Side-chain substitutions in a minibinder against a Bacillota recombinase

This site on a Bacillota recombinase mixes methionine and aromatic side chains with charged groups, spread over helices and loops. A binder has to cover the oily surface without stripping water from polar groups that it cannot partner. Every effect on binding described here, like every structure, was computed rather than measured.

Target sequence: MVEDYEGYEQKCEEIRKINLELLKIFEHDLEDAGLKEKTISSHLSNVDFYINDFLLYSDALSMEHGIYEIGMFLGDFFIRKCMWSTPGTIKSTAASIKKFYKSMMDHGKIEKGDYAFLCQTIKEEMDVWQSDCARFNDPMEENPFAFF

Starting binder, 70 residues: MTILEVFEEFMKDFKKKLPDMVFPKGFTEEDFHEVLFPKFKKFFKAVMGEDKKFDMTFEEFKERVREVLN

Predicted starting complex, target first:
Amino acid sequence: MVEDYEGYEQKCEEIRKINLELLKIFEHDLEDAGLKEKTISSHLSNVDFYINDFLLYSDALSMEHGIYEIGMFLGDFFIRKCMWSTPGTIKSTAASIKKFYKSMMDHGKIEKGDYAFLCQTIKEEMDVWQSDCARFNDPMEENPFAFF
Amino acid sequence: MTILEVFEEFMKDFKKKLPDMVFPKGFTEEDFHEVLFPKFKKFFKAVMGEDKKFDMTFEEFKERVREVLN
Repeated sequence: MVEDYEGYEQKCEEIRKINLELLKIFEHDLEDAGLKEKTISSHLSNVDFYINDFLLYSDALSMEHGIYEIGMFLGDFFIRKCMWSTPGTIKSTAASIKKFYKSMMDHGKIEKGDYAFLCQTIKEEMDVWQSDCARFNDPMEENPFAFF
Repeated sequence: MTILEVFEEFMKDFKKKLPDMVFPKGFTEEDFHEVLFPKFKKFFKAVMGEDKKFDMTFEEFKERVREVLN
């Protein structure tokens, strides 16, 4: 728990510095895998948003906490707060996050069991996330009467 | 229903959600409209049917969105 606002902001800035270095590692791994520049940029953007914008939104959460937060992100935050959320972008964003944590595992920054847990969460919850997103994005769900 | 009536209902729903939204670094006004336009086209087809002609250009869409959000 962050003690006060200044302590929170200081912790977030420290985490952002760490996250910058983690994104450089991830970028290098994507380059070594032979991915195209646009694909690399897309993965980096998705992960940057997750570890910086989401994990630091109201708490000072490090990258490791992201193993356990993906359901809160793709099942709630991303749907309600990100206008680009669709069933398709949920799937592509999950893929980016999975690649990032694979990179982190390969560099010894998380355990194999943590990575497995993340992958299992994505597998088990994807259909619900996509369904909830489709409902949230449909104006007819809120006011079906207006269309009669 | 006219395309403008469908547009108004689409934007009414979007405006309710807008205050809670966050945006990634470097998200431009053009990005905003490029994300929103396909959503409106999809909604139009769902409401009016696949055979109904979608008769609004991207430039017209952007102008109307700006009017609603100002």

Each candidate was made from the parent, the best design at that point. Substitutions were all in the binder, and the residues they touched were the target's.

The first candidate had proline in place of Glu9, phenylalanine in place of Lys16, alanine in place of Phe23 and glutamate in place of Leu36. Glu9 had rested on target Ala146 and Phe147, Lys16 had grazed Glu142, and the other two had touched Met83. Predicted affinity was far lower, and the parent stayed. No reliable pose emerged; a proline within a helix and lost hydrophobic cover were both plausible causes.

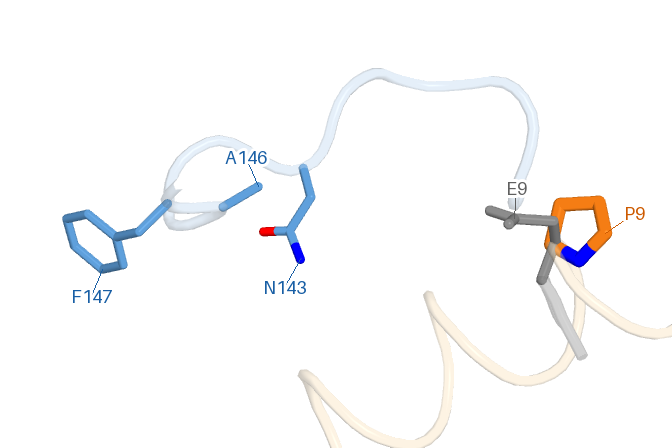
Proline (orange) in place of Glu9 (gray), with target Asn143, Ala146 and Phe147 (blue). The close-ups each come from a single predicted structure, whose polar contacts are dashed; the description keeps to bonds found in a majority of the models.

Next came isoleucine in place of Val35, a second-helix residue lying against target Met83 and Trp84. The modelled interaction got stronger, and this became the parent. Isoleucine kept both partners, so its extra carbon probably filled the space beside them better.

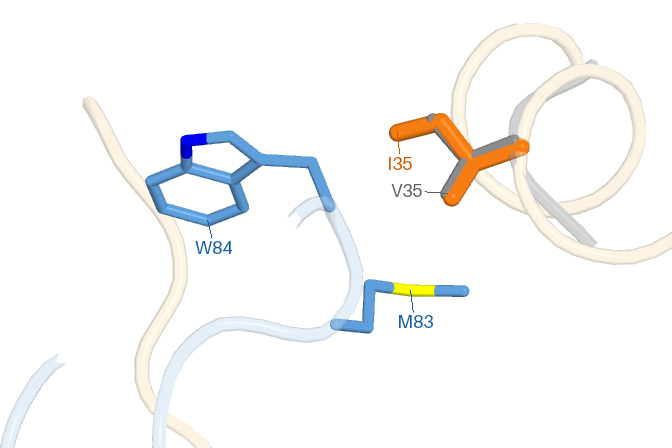
Isoleucine in place of Val35, with target Met83 and Trp84.

Histidine in place of Phe10 was paired with tyrosine in place of Phe43. Phe10 had brushed target Pro139, while Phe43 had covered Pro139, Met140 and Phe147. Predicted affinity hardly changed, and neither was kept. The binder shifted, leaving His10 without a steady partner and Tyr43 just reaching Pro139. Binder Ala46 met Pro139, perhaps offsetting contacts lost by the first helix.

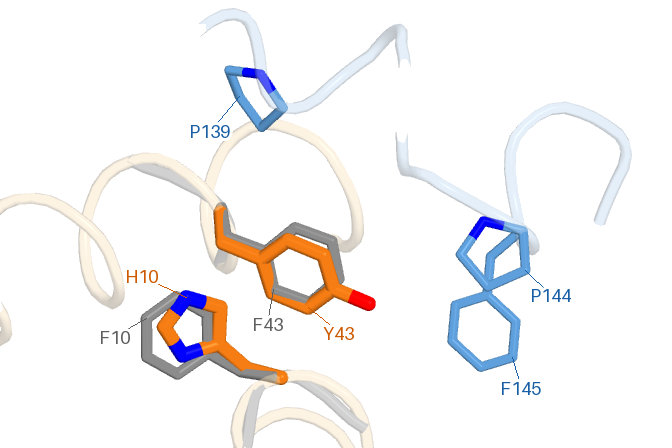
Tyrosine in place of Phe43 and histidine in place of Phe10, with target Pro139, Pro144 and Phe145.

Tryptophan in place of Phe27 enlarged a loop residue that touched target Met83. The modelled interaction became much weaker, so phenylalanine stayed. Tryptophan reached both Met83 and Trp84, but the first helix lost contacts, including binder Lys17's hydrogen bond to the target Phe136 backbone. The larger ring may have disturbed the binder's seating.

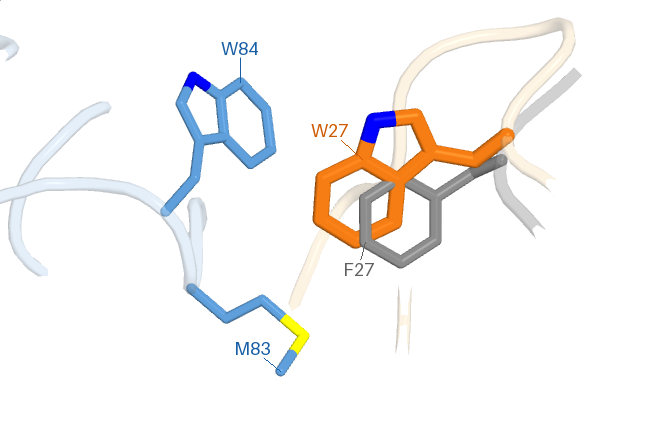
Tryptophan in place of Phe27, with target Met83 and Trp84.

The fifth candidate carried histidine in place of Phe10, glutamate in place of both Lys12 and Lys53, and leucine in place of Met21. Met21, in the loop, had lain against target Lys81 and Met83; Phe10 had skimmed Pro139, and the lysines had no steady partners. Predicted affinity was higher, and all four were carried forward. Only Leu21 touched the target steadily, keeping methionine's partners. The pose moved, trading first-helix contacts for binder Ala46 against target Pro139 and Met140. Leucine's firmer shape or the more negative charge could have helped, but neither was isolated.

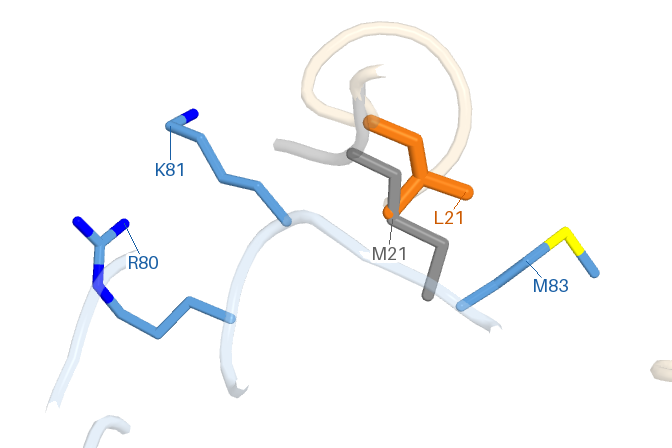
Leucine in place of Met21, with target Arg80, Lys81 and Met83.

Tyrosine in place of Phe43 was then tried alone, where the second-helix ring now rested on target Pro139. The modelled interaction held level, and the parent stood. Tyrosine only brushed Pro139 and Phe145, its hydroxyl apparently adding nothing useful.

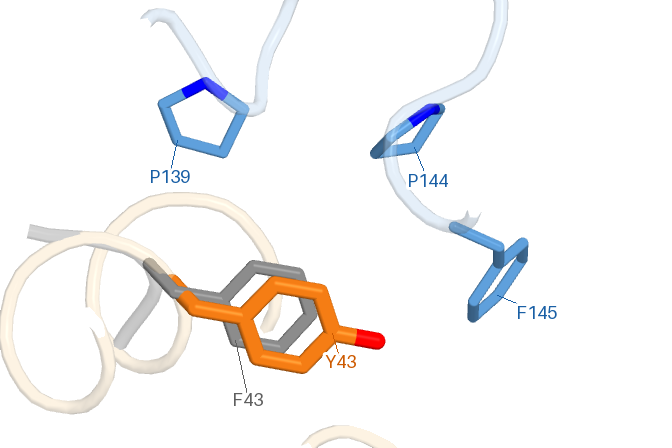
Tyrosine in place of Phe43, with target Pro139, Pro144 and Phe145.

Another candidate combined glutamate in place of Leu21, methionine in place of Phe32, serine in place of Ile35 and tryptophan in place of Phe43. The first three had all touched target Met83, and Phe43 had touched Pro139. Predicted affinity fell steeply, and the set was dropped. The binder could not be placed reliably, possibly because charged and polar groups made poor cover for methionine.

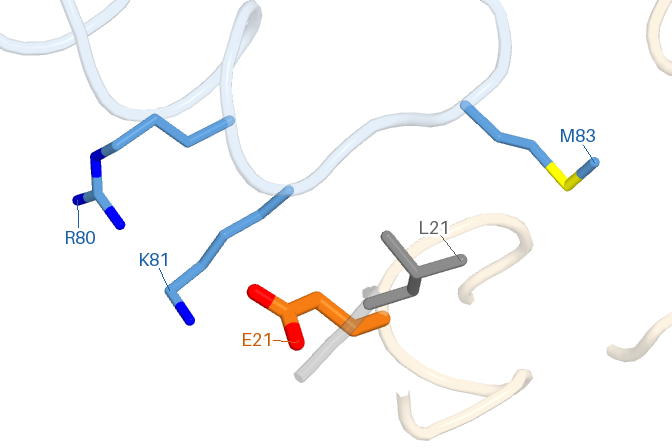
Glutamate in place of Leu21, overlaid on the parent's pose, with target Arg80, Lys81 and Met83.

The eighth candidate put tyrosine in place of both Leu18, a loop residue without steady target contact, and Phe43, beside target Pro139. A far weaker modelled interaction left the parent unchanged. There was no dependable pose to explain why. Since Tyr43 alone had been neutral, Tyr18 or the pairing seemed responsible.

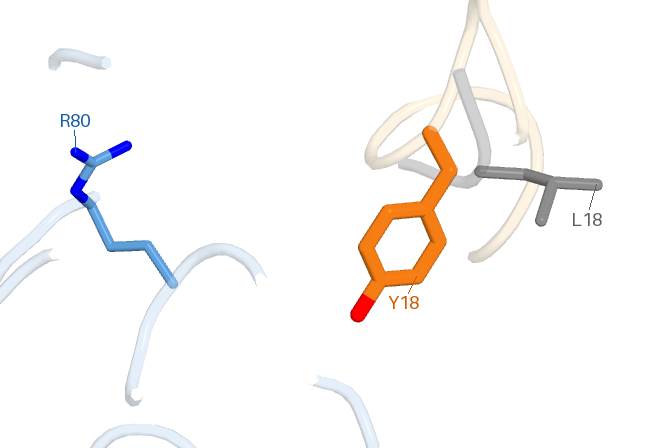
Tyrosine in place of Leu18, overlaid on the parent's pose, with target Arg80.

Isoleucine in place of Phe32 altered a second-helix contact with target Met83. Predicted affinity was much lower, and the ring was retained. Isoleucine made no steady contact. Binder Lys39 reached Met83, but the loop lost contacts with target Asp48, Tyr57 and Met83, suggesting that the ring had also braced the loop.

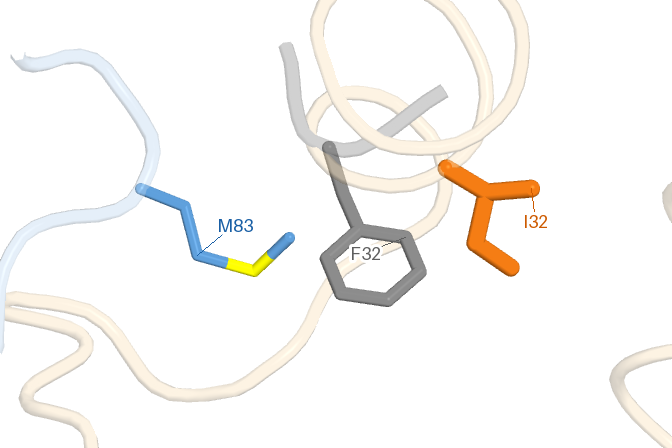
Isoleucine in place of Phe32, with target Met83.

Alanine in place of Val68, a third-helix residue with no steady partner, accompanied tyrosine in place of Phe43, which lay on target Pro139. Predicted affinity stayed about the same, and neither was adopted. Tyrosine kept that contact and alanine made none, so the interface seemed little disturbed.

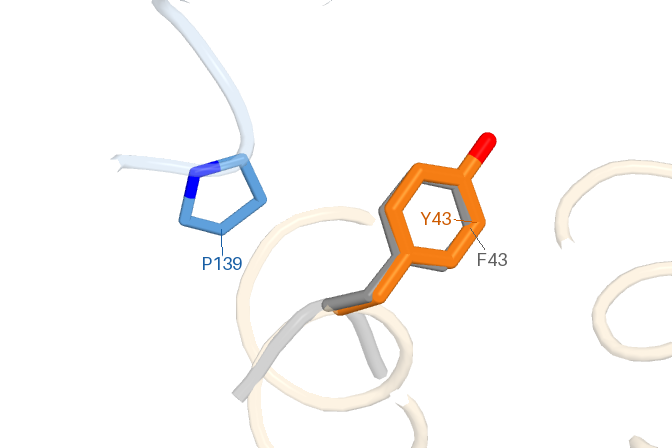
Tyrosine in place of Phe43, with target Pro139.

Tyrosine in place of Leu18 was next combined with phenylalanine in place of His33, in the second helix. Neither old residue had steadily touched the target. The modelled interaction strengthened, giving a new parent. Tyr18 lay against target Arg80, Met83 and Phe136, and binder Lys17 regained its hydrogen bond to Phe136, although some loop contacts with Lys81 and Met83 were lost. The tyrosine ring plausibly bridged two parts of the site. Given its earlier failure, however, context mattered, and Phe33 may have contributed without touching the target.

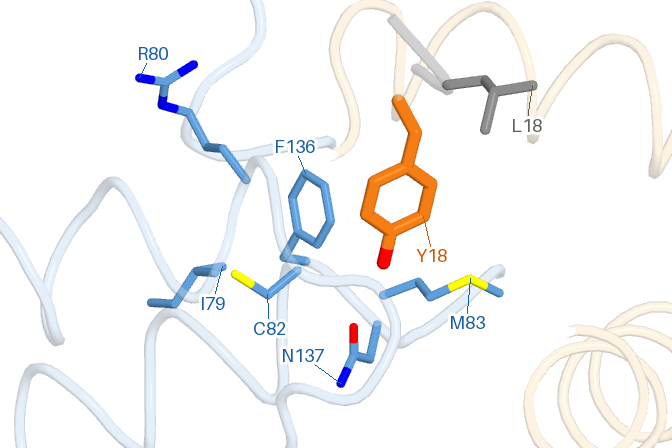
Tyrosine in place of Leu18, with target Arg80, Met83 and Phe136.

The twelfth candidate had asparagine in place of Tyr18, methionine in place of both Leu21 and Phe27, and tyrosine in place of Lys25. Lys25 had formed a salt bridge with target Asp48, and the other three had touched Met83. Predicted affinity dropped sharply, and none was kept. No trustworthy pose remained, perhaps because two rings around Met83 and a charge pair went at once.

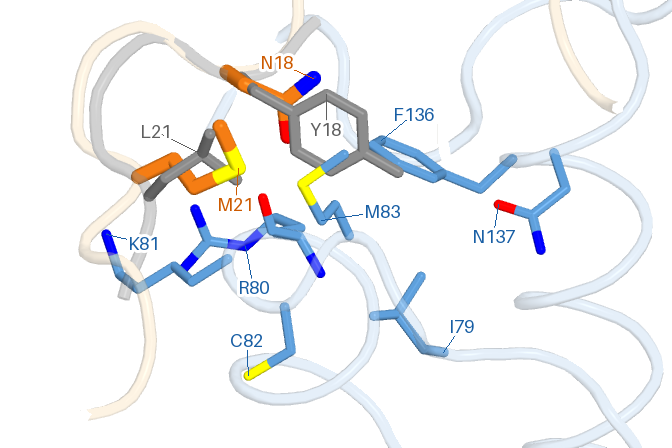
Asparagine in place of Tyr18 and methionine in place of Leu21, overlaid on the parent's pose, with target Arg80, Met83 and Phe136.

Glutamine in place of Asp20 came with isoleucine in place of Val22. Asp20 had hydrogen-bonded to target Tyr57 and paired with Lys81's charge. Val22 had nestled among Phe49, Tyr57, Phe77 and Lys81, its backbone hydrogen-bonded to Lys81's. The modelled interaction weakened greatly, and both were discarded. The pose was uncertain; a lost salt bridge or a crowded pocket could have been the cause.

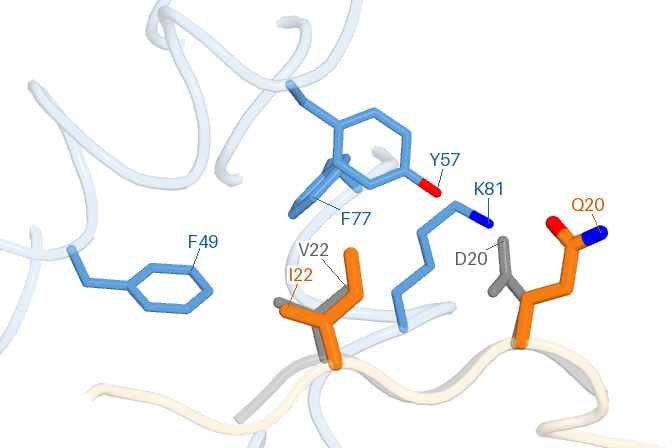
Isoleucine in place of Val22 and glutamine in place of Asp20, with target Phe49, Tyr57, Phe77 and Lys81.

Then came phenylalanine in place of Lys17, lysine in place of Tyr18, valine in place of Leu21 and aspartate in place of Lys42. Lys17 and Tyr18 had shared target Phe136, Tyr18 and Leu21 had shared Met83, and Lys42 had grazed Pro139. With predicted affinity far lower, the parent remained. No pose was convincing. Lys18 might have been repelled by target Arg80, among other possibilities.

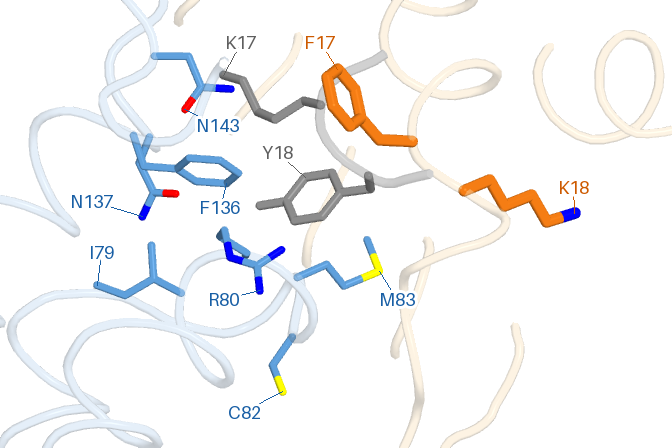
Phenylalanine in place of Lys17 and lysine in place of Tyr18, overlaid on the parent's pose, with target Arg80, Met83 and Phe136.

The fifteenth candidate took glutamate in place of Lys17, phenylalanine in place of Leu21, valine in place of Phe23 and lysine in place of Phe27. Lys17 had bonded to target Phe136, and the others had touched Met83, Phe23 only lightly. The modelled interaction was much weaker, and the set was rejected. The binder's placement was unresolved, though a lost hydrogen bond and a charge beside Met83 were likely liabilities.

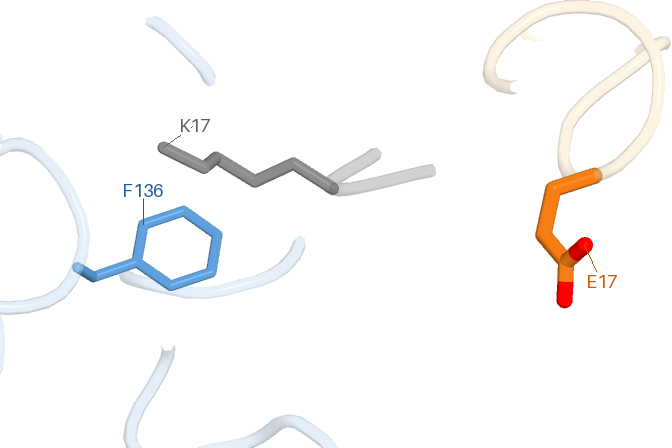
Glutamate in place of Lys17, overlaid on the parent's pose, with target Phe136.

Isoleucine in place of Phe23 changed a loop residue that skimmed target Phe49, Asp53, Met83 and Trp84. Predicted affinity was lower, so phenylalanine stayed. Isoleucine had no steady partner; binder Tyr18 gained target Lys81, while binder Val22 lost Tyr57. The ring may have helped shape the loop.

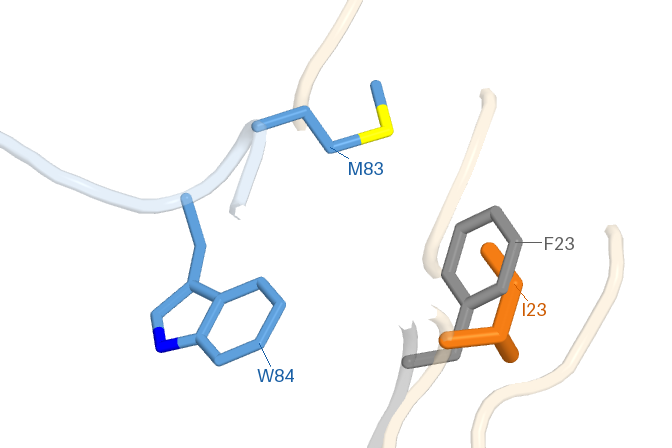
Isoleucine in place of Phe23, with target Met83 and Trp84.

The best design was the eleventh candidate, with far higher predicted affinity than the start. It had acquired His10, Glu12, Tyr18, Leu21, Phe33, Ile35 and Glu53.

Final sequence: MTILEVFEEHMEDFKKKYPDLVFPKGFTEEDFFEILFPKFKKFFKAVMGEDKEFDMTFEEFKERVREVLN

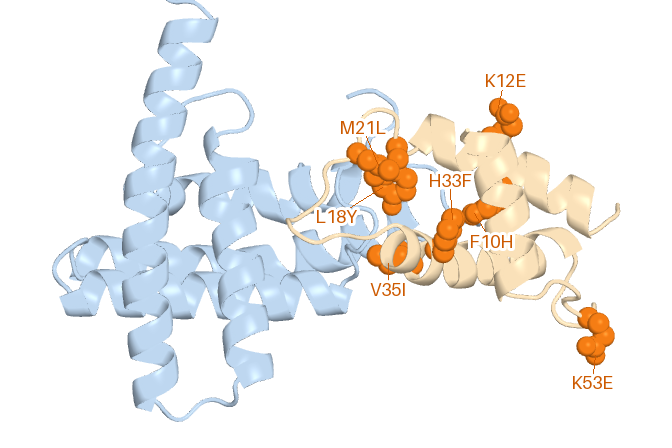
The final complex, with the target pale blue, the binder pale orange and the substituted side chains as orange spheres.

The predictions favored a hydrophobic enclosure for target Met83, built from binder Phe14, Tyr18, Leu21, Phe27, Phe32, Ile35 and Leu36, with Tyr18 succeeding in company with Phe33. Shape mattered: isoleucine beat valine at 35, while phenylalanine beat tryptophan at 27 and isoleucine at 23 and 32. The favored binder also seated Val22 and Pro24 against target aromatics and kept polar links from Lys17, Asp20 and Lys25 to target Phe136, Lys81 and Asp48, respectively, although none was varied alone. Tyrosine at 43 offered no gain. The predictions argued against shrinking the rings that appeared to support the loop, and against combinations that put polar or charged side chains around Met83.